# Nanobody design against a Pseudomonas cupin domain

The nanobody covered a surface made mostly of β-strands and their adjoining loops on the quercetin 2,3-dioxygenase C-terminal cupin domain-containing protein of Pseudomonas sp. BAY1663. All structures and changes in binding described here were computational predictions, not experimental observations.

Target sequence: MLGATVKAGETVEYRFCNRDRYGYLVLAKGQADVNGVSLNARDGAAIHGEQSIVVTATEDTELVLVDAAALH

Starting nanobody: QVQLVETGGGLVQAGGSLRLSCAASGNTSGIDRMGWYRQAPGKQRELVAAIRSGGTTYYADSVQGRFTISRDNAKNAVYLQMNSLTPEDTAVYFCNAAYASEYGLSRVPTYWGQGTQVTVSS

Co-folded model of the target and the binder:
């Protein structure tokens, strides 16, 4: 489980070790876009099949990220 | 250091089209994501469209099907074709560029242009 604080106008990127990982991201507060999807506080995103998660904050934002293995 | 310069803003009637251009200069070799944000008076800045160096595109729901982002990697330029404009599209449009990260979580260098006004009259 990873956490980040992102100030308005800043970008963070989480790069997966491979595209077969699942990412689960929740905004605790603020507003940001996550791989092109706009999220508000308490919103979450499930990400799969991507090499990275790109977060650009439009307000001061706090987020939590989980990176998990795929199930087969 | 990256400088971003927007052009192509202006006044247009509803139903019309505009094409925005943004050119990056300076140390541009690390830029991966480029895109457009907009901010209307009294509102928060929001993502309009973004494109990565590999060509993957993202669009806000409110512009999907009407706006097209494209990119010229050789010129380090990004373009936004805006069709079927409505007064709700009126805003200052900002070009944005961000570097790629390495493995794991990192803050990446991020740059913003000064903005170009788009006004859509009814």
């Amino acid at each position: 489980m990873l956490g980040a604080t992102v100030k308005a106008g800043e970008t963070v990127e989480y790069r997966f070790c491979n595209r077969d990982r699942y990412g689960y991201l929740v905004l605790a507060k603020g507003q940001a876009d996550v791989n092109g999807v706009s999220l508000n506080a308490r919103d979450g995103a499930a990400i799969h099949g991507e090499q990275s998660i790109v977060v650009t904050a439009t307000e001061d934002t706090e987020l939590v990220l989980v990176d998990a293995a795929a199930l087969h | 250091q990256v400088q971003l310069v927007e052009t192509g803003g202006g006044l247009v009637q509803a139903g019309g089209s505009l094409r925005l251009s943004c050119a990056a200069s300076g140390n541009t070799s690390g830029i991966d994501r480029m895109g457009w944000y907009r901010q209307a008076p009294g509102k928060q800045r929001e993502l309009v469209a973004a494109i990565r160096s590999g060509g993957t595109t993202y669009y806000a729901d409110s512009v999907q099907g009407r706006f097209t982002i494209s990119r010229d990697n050789a010129k380090n330029a990004v373009y936004l074709q805006m069709n079927s404009l409505t007064p709700e599209d009126t805003a200052v449009y900002f070009c944005n560029a961000a570097y790629a990260s390495e493995y794991g979580l990192s803050r990446v260098p991020t740059y913003w242009g000064q903005g170009t006004q788009v006004t859509v009259s009814s």

The binder's CDR3 ran along target residues T11 to R15, pairing backbone to backbone. CDR1, CDR2 and framework side chains covered a neighboring patch around target D33, G36 and T56. Numbering is sequential along each chain, rather than by an antibody scheme. Every mutation was in the binder, and each variant was built from and ranked against the reference, the best design up to that point.

## 1. Y58N/S101N

Y58N/S101N ranked far lower than the starting design. Binder Y58 had rested against target N35 and G36, while S101 had hydrogen-bonded to target E13 and R15 through its backbone and to E13 through its side chain. The variant had no reliable pose, so the cause remained open.

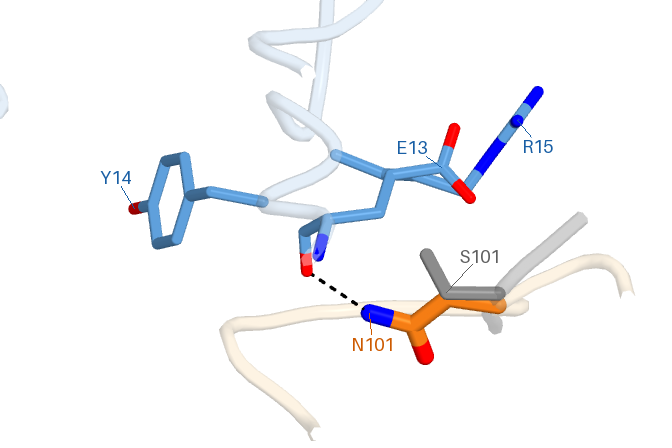
S101N beside target E13, Y14 and R15, with the old side chain gray, the new one orange and target residues blue. Dashes in these pictures mark polar contacts in a single prediction; some don't hold up in repeat predictions, and the text doesn't count them.

## 2. Y103W/S106Y

The Y103W/S106Y variant ranked lower. In the reference, Y103 lay against target C17 and S106 paired with the backbone of target E13. Two larger aromatic side chains may have crowded this stretch, although the new placement was too uncertain to tell.

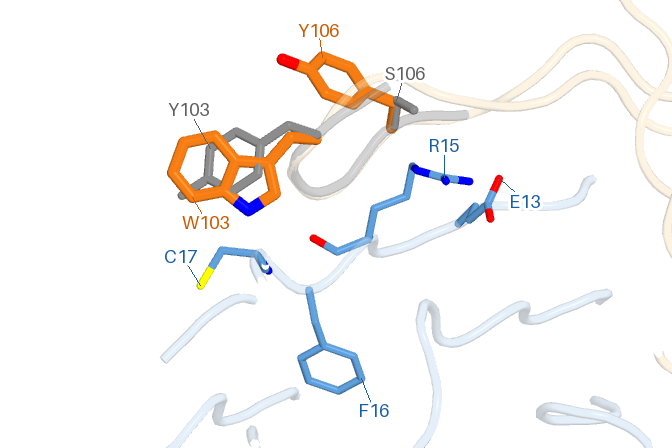
Y103W and S106Y with target E13, R15, F16 and C17.

## 3. R33N/S101H

With R33N/S101H, the design ranked far lower and could not be placed with confidence. Binder R33 had formed a salt bridge with target D33, touched V54 and hydrogen-bonded to T56. Asparagine lacks that charge and reach, and histidine added bulk at 101. Either could have been responsible.

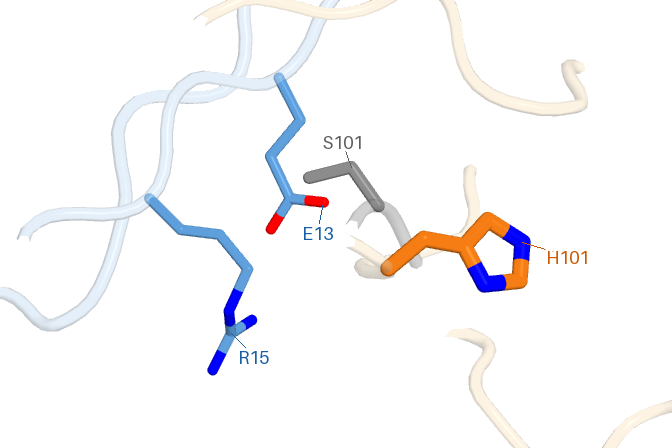
S101H near target E13 and R15.

## 4. Y103L/S106N

Y103L/S106N ranked higher and became the reference. Leucine kept the contact with target C17, and asparagine kept the backbone bond to target E13. Nearby, binder L105 gained a contact with target L2, while the S101 side chain lost its hydrogen bond to E13. The loop may have settled into a better hydrophobic fit, but neither mutation could be credited alone.

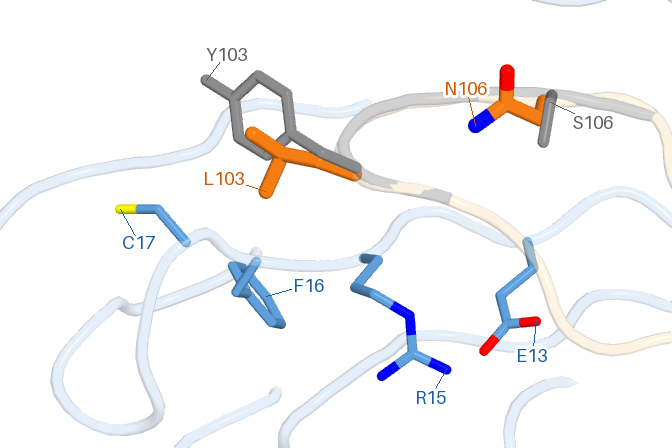
Y103L and S106N alongside target E13, R15, F16 and C17.

## 5. G104I/R107T

G104I/R107T ranked far lower, with no dependable pose. Binder G104 had paired with the backbone of target R15. R107 had made a salt bridge with target E10, bonded to the T5 backbone and leaned on V12. Threonine is short and uncharged, and branched isoleucine may have restricted a backbone shape open to glycine.

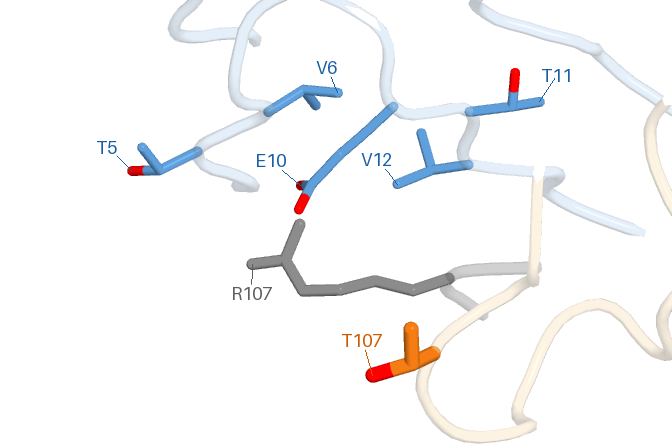
R107T overlaid on the earlier design's pose, near target T5, E10 and V12.

## 6. Y99R/R107E

The design carrying Y99R/R107E also ranked far lower. Binder Y99 had only grazed target E13, whereas R107 had been paired with target E10. Glutamate at 107 would put two negative charges together, a plausible cause that the uncertain pose could not confirm.

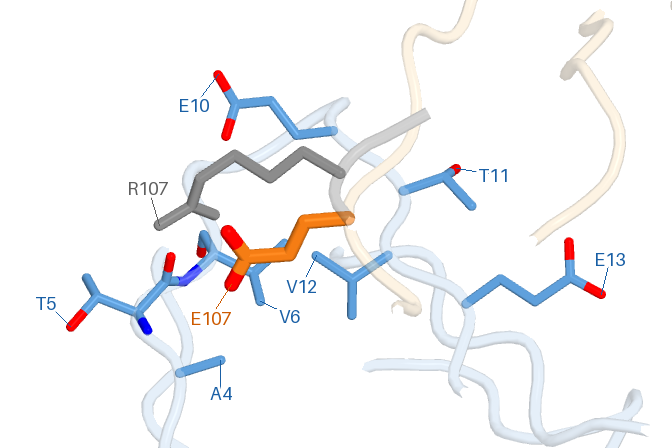
R107E superimposed on the earlier design's pose, with target T5, E10, V12 and E13.

## 7. N106R/T110N

N106R/T110N ranked far below the reference. Binder N106 had paired with the backbone of target E13, and T110 had both touched and hydrogen-bonded to target T11. No trustworthy pose emerged, but arginine might have been repelled by target R15, or asparagine might have replaced the threonine hydroxyl poorly.

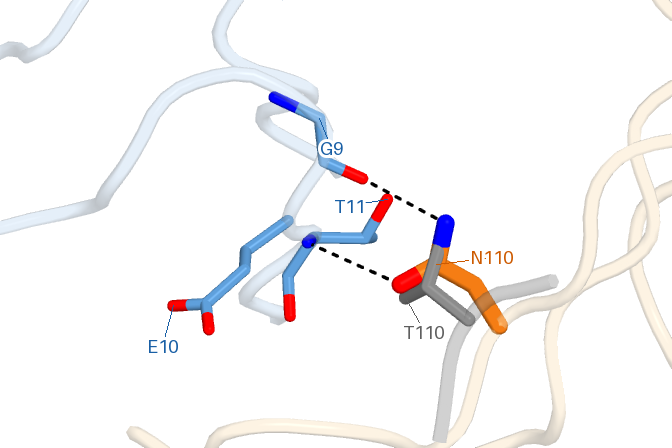
T110N next to target G9, E10 and T11.

## 8. E102D/R107L

Combining E102D/R107L gave a variant that ranked far lower and lacked a credible pose. Binder E102 had only brushed target R15, and aspartate kept its charge. Leucine at 107 could supply neither the salt bridge to target E10 nor the hydrogen bond to T5, making it the likelier cause.

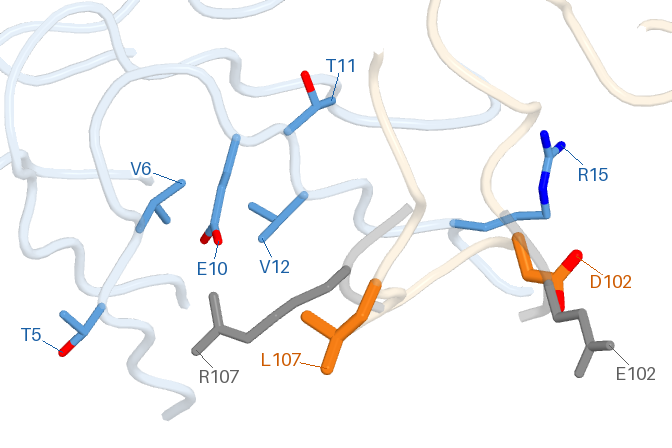
R107L and E102D laid onto the earlier design's pose, with target T5, E10, V12 and R15.

## 9. Y58E/S101G

Y58E/S101G ranked higher, and both mutations joined the reference. E58 still lay against target N35 and G36 and added a hydrogen bond to the G36 backbone, despite approaching the negative target D33. G101 gave up side-chain packing on target E13 but retained the backbone bonds to E13 and R15.

Binder R52 gained a hydrogen bond to target N35, losing both its salt bridge with E13 and its unfavorable closeness to R15. The new polar contacts or the extra room at 101 may have explained the gain.

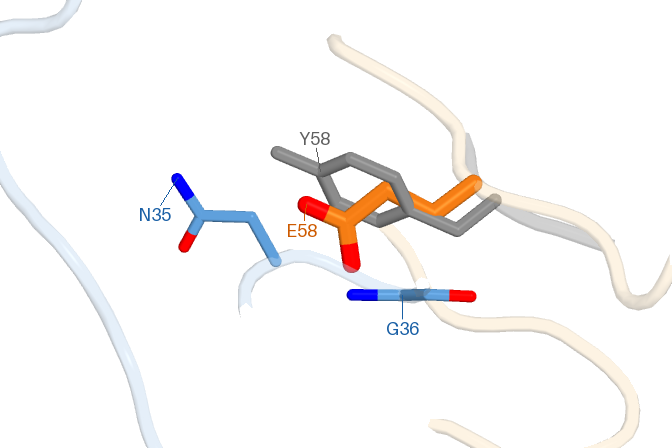
Y58E against target N35 and G36.

## 10. G101E/G104D

Replacing two glycines in G101E/G104D produced a design that ranked far lower, with no reliable placement. Both had bound through their backbones, G101 to target E13 and R15, and G104 to R15. Acidic side chains may have strained the loop or been repelled by E13.

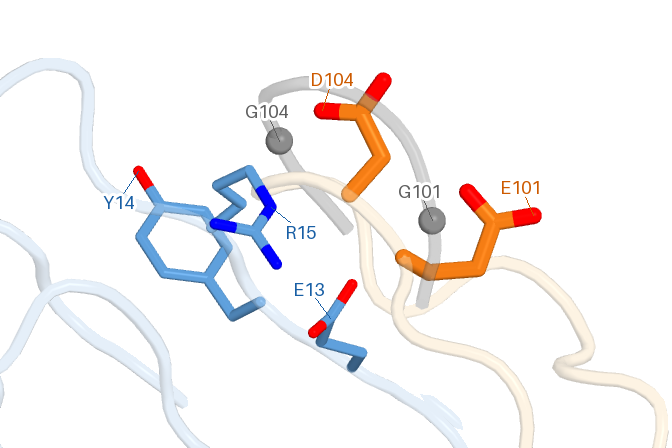
G104D and G101E overlaid on the earlier design's pose, beside target E13, Y14 and R15.

## 11. E102P/T110S

E102P/T110S ranked higher and was carried forward. Proline, like the glutamate before it, hardly touched the target. Serine kept the hydrogen bond to target T11 without threonine's packing. Binder V108 gained a contact with target E13, Y37 lost one with target T58, and E58 was no longer close to target D33. Proline may have stiffened the loop in a useful shape, though its effect was not isolated.

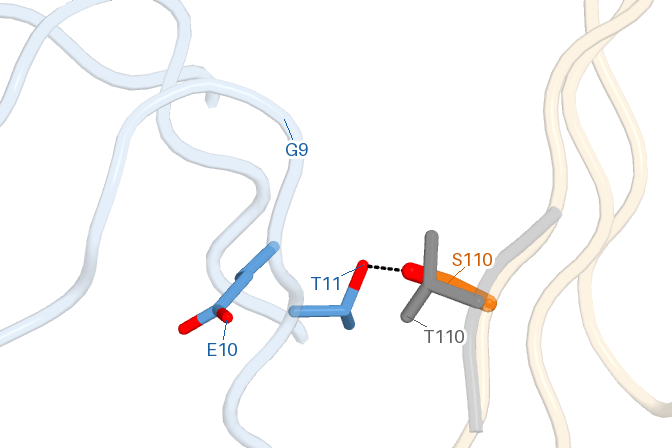
T110S with target G9, E10 and T11.

## 12. Y59F/N106D

The Y59F/N106D variant ranked far lower and bound in a different modelled pose. Binder Y59 had skimmed target G36, whereas F59 made no consistent contact. D106 kept the backbone bond to target E13 and gained a salt bridge with R15. That attractive pair did not ensure a better design, and the contacts left the drop unexplained.

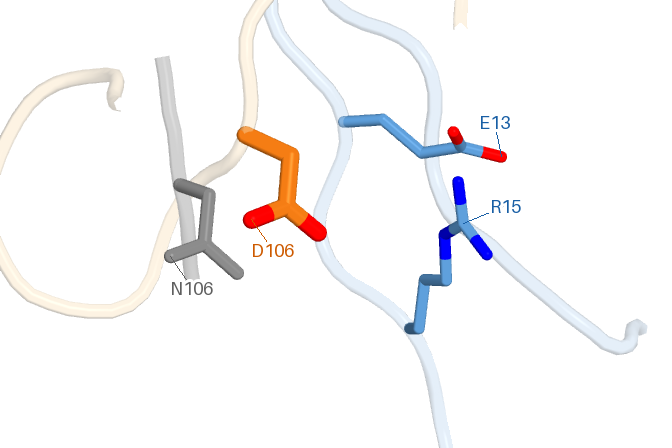
N106D near target E13 and R15.

## 13. G104A/R107K

G104A/R107K ranked far lower, and its pose was unresolved. Both changes were chemically modest. Even a methyl group at 104 may have disturbed the backbone pairing with target R15. Alternatively, lysine may have failed to reach both target E10 and T5 as arginine's broad guanidinium group had.

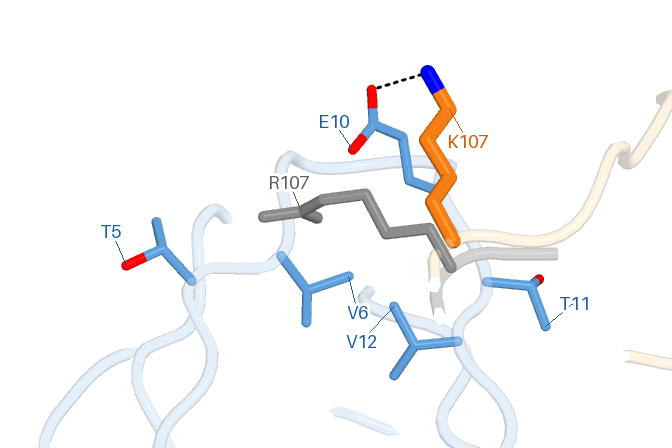
R107K among target T5, E10 and V12.

## 14. E58Y/L103Y

E58Y/L103Y, which restored two starting tyrosines, ranked far lower. Y58 touched target N35 and G36 but lacked the hydrogen bond to G36, while Y103 touched target F16 as well as C17. Binder R52 left target N35 and returned to E13 and R15. Binder Y37 lost a hydrogen bond to target T56, and V108 lost its contact with E13. The added aromatic packing apparently did not offset these losses.

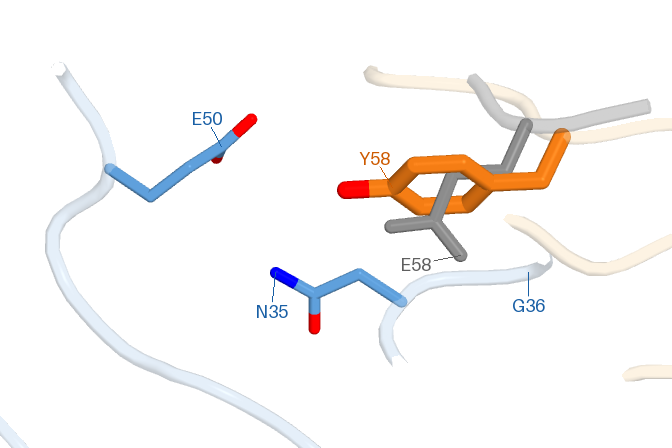
E58Y with target N35, G36 and E50.

## 15. A100V/G101S

With A100V/G101S, the design ranked far lower. Position 100 remained barely in contact with target E13 and R15. S101 kept the backbone bonds and touched E13 again, but binder V108 lost its contact with E13, and Y37 no longer packed against target D33. Extra bulk at either position may have shifted the fit.

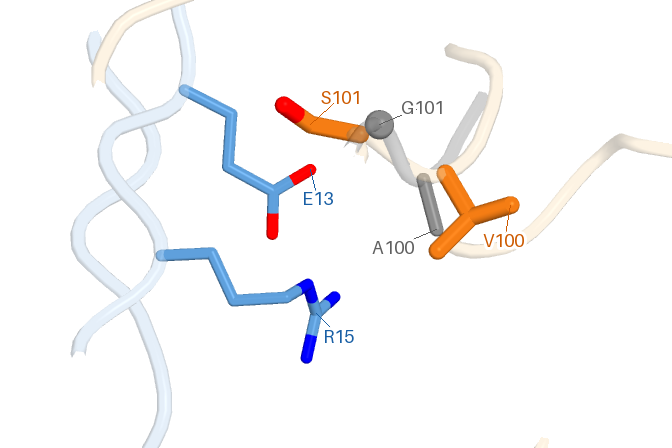
G101S and A100V beside target E13 and R15.

## 16. G104W/V108D

G104W/V108D ranked far lower and yielded no convincing pose. Binder V108 had paired with the backbone of target T11 and lain against T11 and E13. Aspartate would bring a negative charge toward E13, while tryptophan added great bulk where G104 had bonded to target R15.

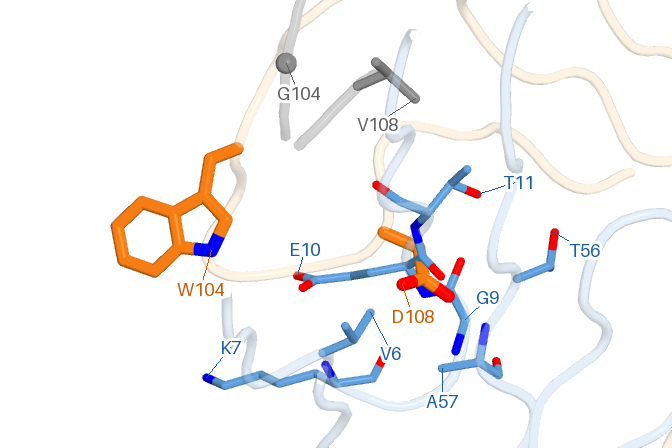
G104W and V108D laid onto the earlier design's pose, with target residues including G9, E10, T11 and T56.

## The final design

The best design was variant 11, carrying Y58E/S101G/E102P/Y103L/S106N/T110S. It ranked far higher than the start, and its interface was predicted with confidence.

Final nanobody: QVQLVETGGGLVQAGGSLRLSCAASGNTSGIDRMGWYRQAPGKQRELVAAIRSGGTTEYADSVQGRFTISRDNAKNAVYLQMNSLTPEDTAVYFCNAAYAGPLGLNRVPSYWGQGTQVTVSS

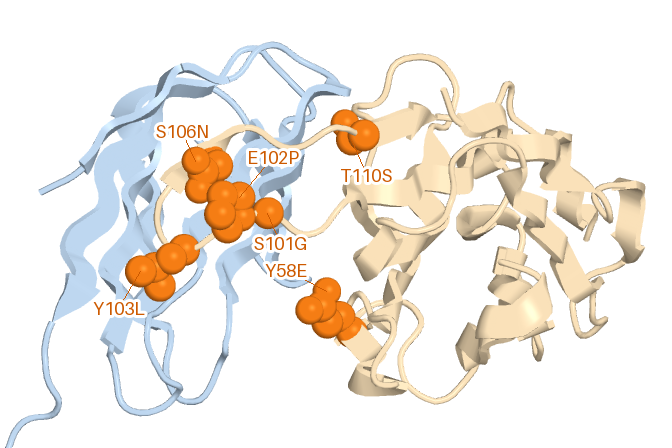
The final complex, with the target pale blue, the binder pale orange and side chains that differ from the start as orange spheres.

## What this target wants from a binder

The predictions favored a CDR3 whose backbone bonded along target T11, E13 and R15 through binder positions 101, 104, 106 and 108. The preferred loop had glycine at 101 and 104, proline at 102, neutral asparagine at 106 and a small hydroxyl side chain at 110. Hydrophobic L103, L105 and V108 covered target C17, L2/V12/Y14 and T11/E13 respectively, while binder R107 reached target E10 and T5.

On the neighboring patch, the predictions favored E58 bonding to the target G36 backbone, with binder R52 bonding to target N35. Binder R33 and Y37 held target D33 and T56, supported by framework Q44, L47 and W112.

The changes to avoid were replacing G104 or R107, enlarging 101, and putting aromatic residues at 103 or charged ones at 106. Because mutations always came in pairs, these preferences remained inferences about individual positions.